Side-chain edits in a minibinder against a Kwoniella ricin B lectin domain protein

The target is a ricin B lectin domain-containing protein from Kwoniella, possibly a single domain of it, with the sequence MIATVFLSLLPLLALGSSSTGPHRFHSRQSSASKIQPIPQDGQGESNLCVTVMGGQAVVGAKINIATCFEHSDQEGNDKTYLQDFACSEDNTGGLLNIALQSAPHLCIDRGSDDSPEGSGLELQECINPPVPAQLWNYQNQQIISHIGDIDRCLDVQEDSGRYLKEGEPYASEKFLQTWTCVEGNTNQMWKLTPAQ

The starting design is an 87-residue minibinder: ELTKEEIIEKTREFMEELLEEMKKKGAEQDVKQIENFLAFLKEMGDWTKEQVISIVSFFLYRLIKIARKYGLKELEERVKKFLKEIK

Here is the predicted structure of the unmutated complex.
């Protein structure tokens, strides 16, 4: 039966309309990536991921580095979404918010311009139009935010180690911080690995 | 003193001037970055002046860094002066 041709106009228009909406203010694809530190010499492949801590995607959640999660067939046990960010290698050189793929109203936030080196990162509501605290430039494997004339990079706090806060479902393996960008600093080098 | 539209337009002019220099030097990563900034700048028409200044300041600091990287001192100083004027 070919008579359903005209039925498709409304669904097609609805589908087309939805693709032009809420992502207007940043140049990201809808695909998701893990944000992973690049391993140093003598270490195997990194199984570490930038992670929303605390087991749920909520405003104010700390963002540190945990072991990359495996998918679980049991619903409620799959925490991989806390490591899936709306960014990709195709965003290289671009300016973007880094939102959670499954919660795109929540963005990685470096805090105020008054924050000192070593300040942690939090998940916060995405601000529209965007503000500098939530804008990142992925270039030369660094993830860079700007404070005045200083470039601040996403940085692995080298001297941090495994920490499991009482009552939390998983440990941070390393703390994540902002730090003055130094080209080639291995604590500031990241790969964006397509999420499965 | 400066209007939102004047700020956006002057920022675009600096971006295009630096873009031309980066093309001449074959600095492909910097070319891509400035082109992405230009695309982003086009989206600011409905923003408030305060919102524009906040993000334009971010662009201008990046342009200063690029100009400095390639020894473009006159352009660097003009961008610094503009940044001071809008803040």
């Amino acid at each position: 039966m070919i008579a359903t041709v005209f039925l498709s106009l409304l669904p097609l228009l609805a589908l087309g309309s939805s693709s032009t909406g809420p992502h207007r203010f940043h140049s990201r694809q809808s695909s998701a990536s893990k944000i992973q530190p690049i391993p140093q010499d003598g270490q195997g492949e990194s199984n570490l991921c930038v992670t929303v801590m605390g087991g749920q995607a909520v405003v104010g959640a700390k963002i540190n580095i945990a072991t990359c999660f495996e998918h679980s067939d049991q619903e409620g046990n799959d925490k991989t979404y806390l490591q899936d960010f709306a960014c990709s290698e195709d965003n290289t050189g671009g300016l973007l918010n880094i939102a959670l793929q499954s919660a795109p109203h929540l963005c990685i936030d470096r805090g105020s311009d008054d924050s000192p080196e070593g300040s942690g990162l939090e998940l916060q509501e995405c601000i529209n139009p965007p503000v500098p605290a939530q804008l990142w430039n992925y270039q030369n494997q660094q993830i860079i935010s700007h404070i005045g004339d200083i470039d601040r990079c996403l940085d692995v706090q080298e001297d941090s180690g495994r920490y499991l806060k009482e009552g939390e479902p998983y440990a941070s393996e390393k703390f994540l911080q902002t730090w003055t960008c130094v080209e080639g600093n291995t604590n500031q080098m990241w790969k964006l690995t397509p999420a499965q | 003193e400066l209007t939102k539209e004047e700020i956006i337009e002057k920022t675009r002019e600096f971006m295009e001037e630096l873009l031309e220099e980066m093309k001449k030097k074959g600095a492909e990563q910097d070319v891509k970055q400035i082109e992405n900034f230009l695309a982003f700048l086009k989206e600011m028409g409905d923003w408030t002046k305060e919102q524009v200044i906040s993000i334009v300041s971010f662009f201008l600091y990046r342009l200063i860094k690029i100009a400095r990287k390639y020894g473009l001192k006159e352009l660097e100083e003009r961008v610094k002066k503009f940044l001071k004027e809008i803040k």

All structures and outcomes here are computed, so statements about binding are predictions rather than measurements.

The first step, E43->Y/Q51->E, is predicted to be harmful relative to the starting design, which remains the parent. Binder E43, on helix 2, forms a salt bridge with target R24, and Q51, on helix 3, lies against target P129. Tyrosine cannot keep the charge pairing, and glutamate puts a charge beside a nonpolar ring. Either could matter, but the variant cannot be placed reliably.

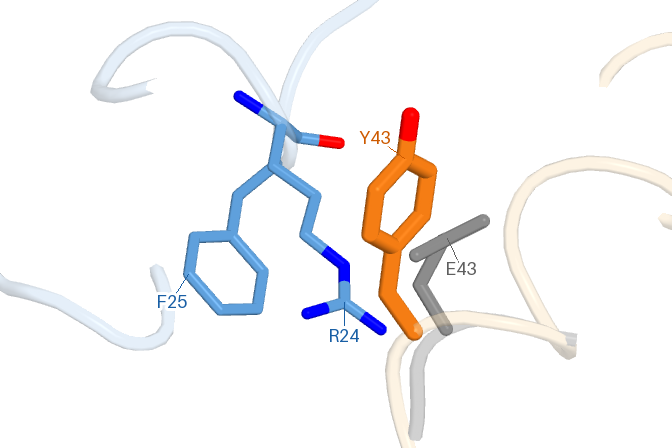
E43->Y near target R24 and F25, with the variant laid onto the parent's pose, the old side chain gray, the new one orange and target residues blue. Throughout, dashed lines are the polar contacts of just the one model drawn; a bond that most other predictions lack is treated as absent in the text.

K32->S/W47->L/I55->W is predicted to be very harmful and is dropped. In the parent, K32 on helix 2 touches target T92, the loop residue W47 covers target P129 and P130, and I55 on helix 3 meets target V131 and P132. Shrinking the tryptophan may uncover the prolines while enlarging position 55 crowds them, although no dependable pose emerges to show this.

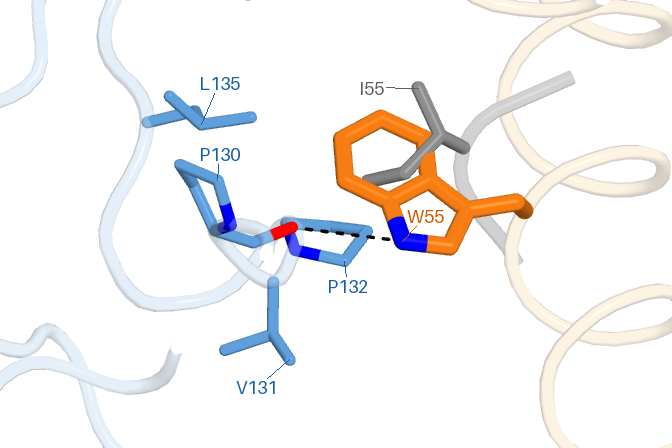
I55->W beside target P130, V131, P132 and L135.

The next step, F58->Y/R62->I on helix 3, is predicted to be helpful and becomes the parent. Y58 keeps the phenylalanine's contacts with target L95 and H146, adds target P132, and hydrogen-bonds to the backbone of target L135, as its new hydroxyl allows. Position 62 trades a salt bridge with target D151 for nonpolar contact with target H146. The pose also shifts, and the gain cannot be assigned to either edit alone.

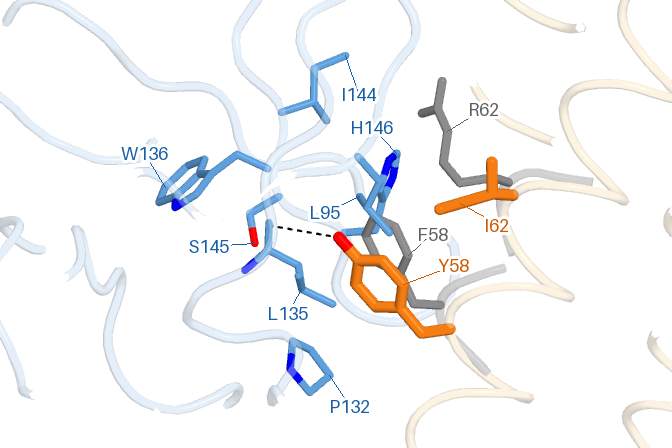
F58->Y/R62->I among target L95, P132, L135 and H146.

F59->V/K65->I, also on helix 3, is predicted to be strongly harmful, and the parent stands. F59 rests against target L95, while K65 lies along target D149 and pairs with target D151. Valine has less reach, and isoleucine offers these aspartates no countercharge, which may be why the model finds no convincing binding mode.

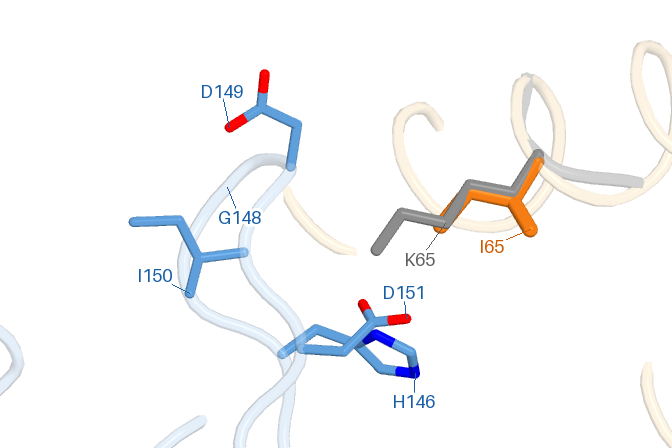
K65->I, laid onto the parent's pose, near target G148, D149, I150 and D151.

On helix 2, K32->R/A39->E is predicted to be harmless, bringing no clear change, and is not kept. K32 contacts target T92 and hydrogen-bonds to the backbone of target D90, whereas arginine only grazes T92. Position 39 has no lasting contact as either residue. The lysine's hydrogen bond therefore seems dispensable.

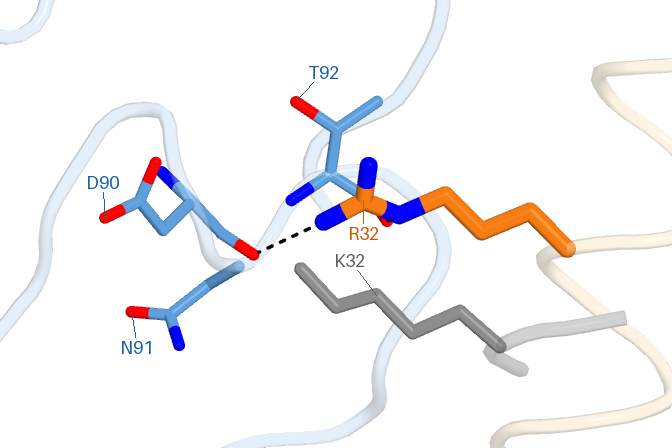
K32->R near target D90, N91 and T92.

A39->K/F59->D/Y61->H is predicted to be very harmful and is discarded. A39 makes no lasting contact, but F59 sits against target L95, and Y61 on helix 3 covers target G148 and D149. A carboxylate beside leucine is a plausible liability, as is the smaller ring at 61. The pose is too uncertain to separate them.

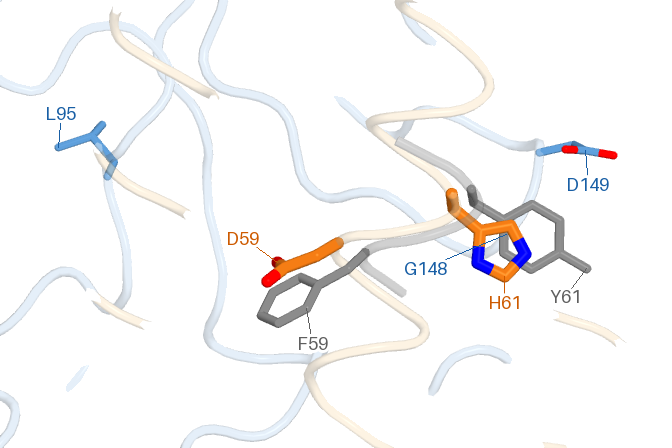
Y61->H/F59->D with target L95, G148 and D149.

The single edit Q29->N on helix 2 is predicted to be harmless but no improvement, so the parent is unchanged. Glutamine only brushes target T92, Q139 and N140, and the shorter asparagine loses touch with them. Such marginal contacts apparently contribute little in this parent.

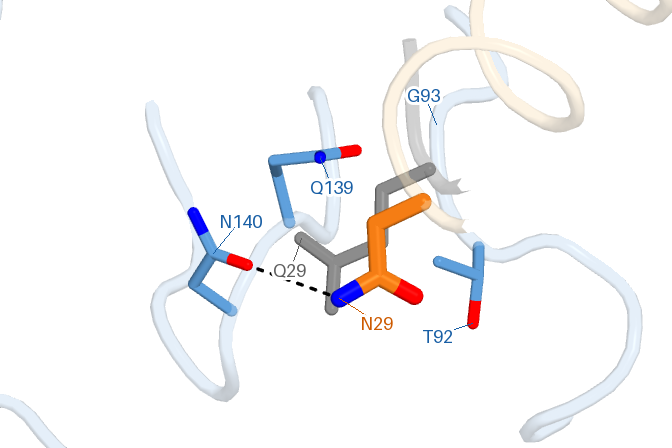
Q29->N near target T92, G93, Q139 and N140.

D30->L/Q33->H/I55->D is predicted to be severely harmful and is set aside. On helix 2, D30 skims target Q139 and Q33 lies against target G93, while on helix 3 I55 meets target V131 and P132. Burying an aspartate against valine and proline would be costly, but this remains an inference, since the edits come together and yield no trustworthy complex.

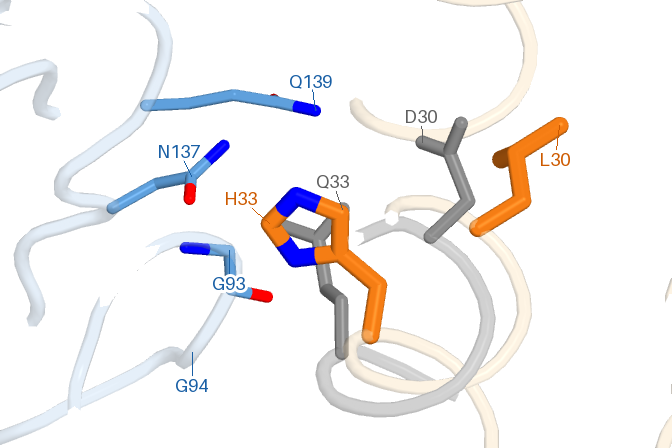
Q33->H/D30->L, laid onto the parent's pose, near target G93, G94, N137 and Q139.

The step A39->E/S54->I/I55->M is predicted to be very helpful, and all its edits pass into the new parent. On helix 3, I54 settles against target P132, which serine hardly reached, and the longer, flexible M55 retains target V131 and P132 while extending to target L135. Binder N36 gains a hydrogen bond to the backbone of target G93, and binder K32 loses its bond to target D90. E39 still stays clear of the target, so fuller coverage of this nonpolar loop is the likely explanation.

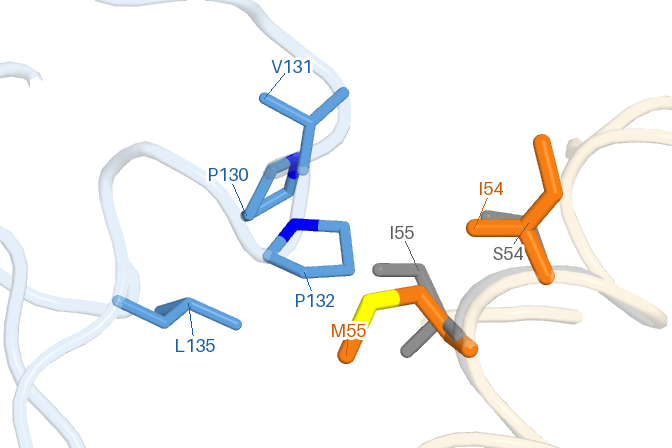
I55->M/S54->I beside target P130, V131, P132 and L135.

Q33->L on helix 2 is predicted to be helpful and is carried forward. In this parent the glutamine hydrogen-bonds to target N137 and Q139. Leucine gives up those bonds, leans on target L95 and forms a backbone-to-backbone hydrogen bond with target G93. Binder N36 moves its hydrogen bond from the backbone of G93 to that of L95, binder F40 gains contact with L95, and binder K32 with G93. A closer fit to this loop seems to outweigh the lost polar contacts.

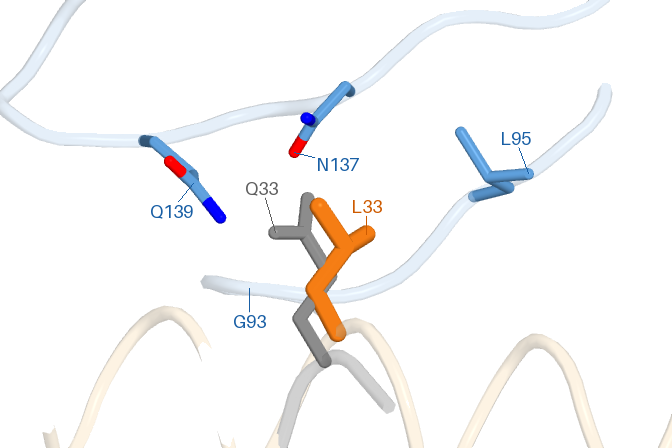
Q33->L among target G93, L95, N137 and Q139.

For N36->G/F40->L, both on helix 2, the change is predicted to be harmful, and the parent is retained. Glycine loses the asparagine's contact with target G94 and its bond to the target L95 backbone. F40 spans target F25, L95, P130 and L135, of which leucine reaches only P130. The bond from binder K32 to the target T92 backbone and the salt bridge from binder E43 to target R24 also disappear.

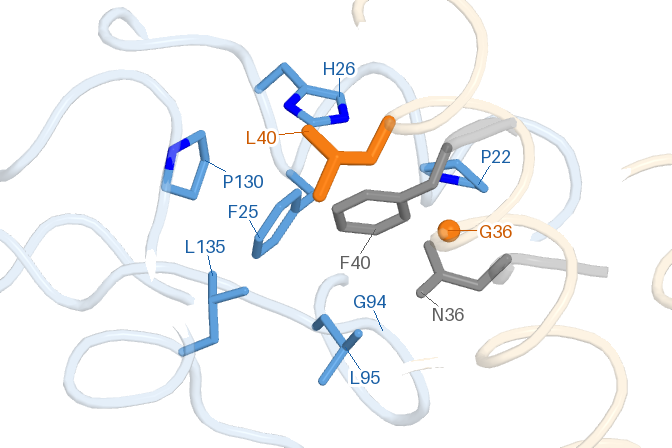
F40->L/N36->G with target F25, G94, L95, P130 and L135.

F37->L, on the same helix, is predicted to be harmful and is not adopted. Both side chains touch target L95, so the contacts do not explain the loss.

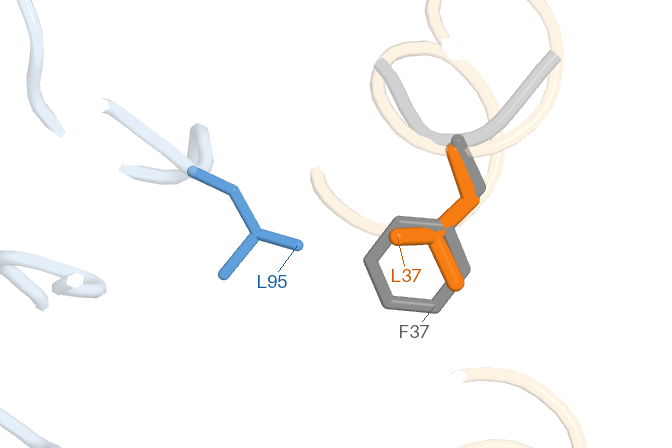
F37->L beside target L95.

Made alone, F40->L is again predicted to be harmful and leaves the parent in place. Leucine once more holds target P130 but lets go of target F25, L95 and L135, and a new contact between binder Q29 and target T92 does not compensate. The broad aromatic ring appears necessary to bridge these nonpolar residues.

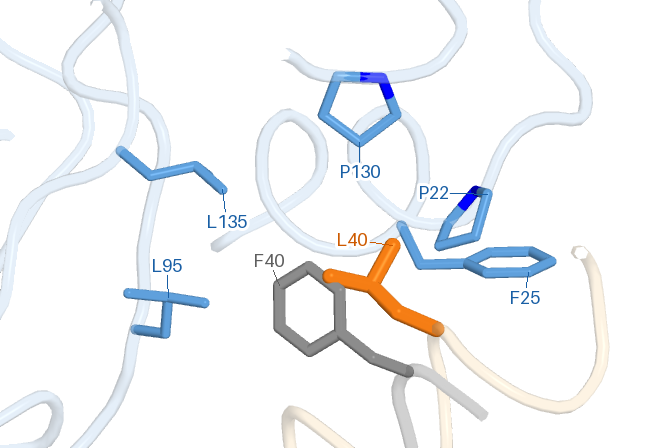
F40->L among target F25, L95, P130 and L135.

F59->Y on helix 3 is predicted to be very harmful and is rejected. Tyrosine makes fuller contact with target L95 than phenylalanine does in this parent, yet binder F40 loses L95, N36 loses its bond to that residue's backbone, and K32 leaves target G93. The added hydroxyl may disturb the seating of helix 2, so a closer contact at one position can come at its neighbours' expense.

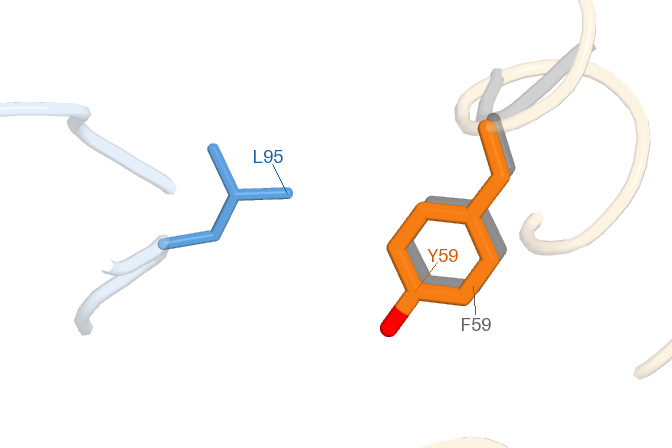
F59->Y beside target L95.

The step N36->S/F37->I on helix 2 is predicted to be helpful and becomes the parent. The smaller S36 preserves both the contact with target G94 and the hydrogen bond to the target L95 backbone, while I37 only grazes L95. Binder Q29 gains a backbone hydrogen bond with target Q139, and binder K32 loses its bond to target T92. The helix may sit more comfortably, but neither edit is tested alone, and the earlier loss with leucine at 37 argues against smaller size being enough.

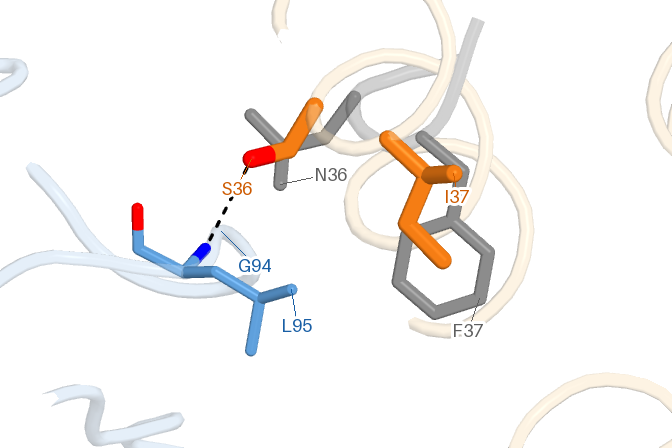
N36->S/F37->I next to target G94 and L95.

This parent is the best design overall, with a confidently modelled interface and far better predicted binding than the start: ELTKEEIIEKTREFMEELLEEMKKKGAEQDVKLIESILEFLKEMGDWTKEQVIIMVSYFLYILIKIARKYGLKELEERVKKFLKEIK

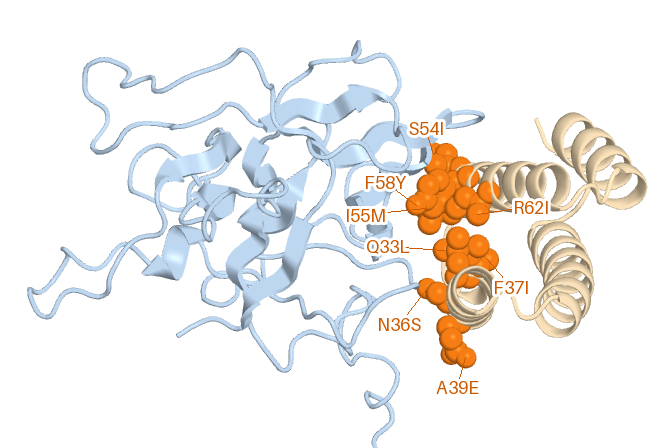
The whole final complex, with the target pale blue, the binder pale orange and side chains that differ from the start as orange spheres.

The predictions favor a binder that covers target L95 and the P129 to L135 stretch with well-fitted nonpolar side chains. Single edits support leucine at binder position 33 and phenylalanine at 40 and 59. Combined edits support isoleucine at 54 and 62, methionine at 55, tyrosine at 58 to reach the target L135 backbone, and a small hydrogen-bonding residue at 36 alongside isoleucine at 37. Binder W47 over the target prolines, Y61 over target G148 and D149, and the positive K65 and R68 facing target D151 and D149 complete the modelled interface, though none is tested alone. Binder positions 29, 32 and 39 appear tolerant of the conservative or outward-lying changes that are predicted to be harmless. The predictions disfavor leucine at 37 or 40 and tyrosine at 59 and, less certainly, aspartate at 55 or 59, tryptophan at 55, valine at 59 and loss of the charge at 65.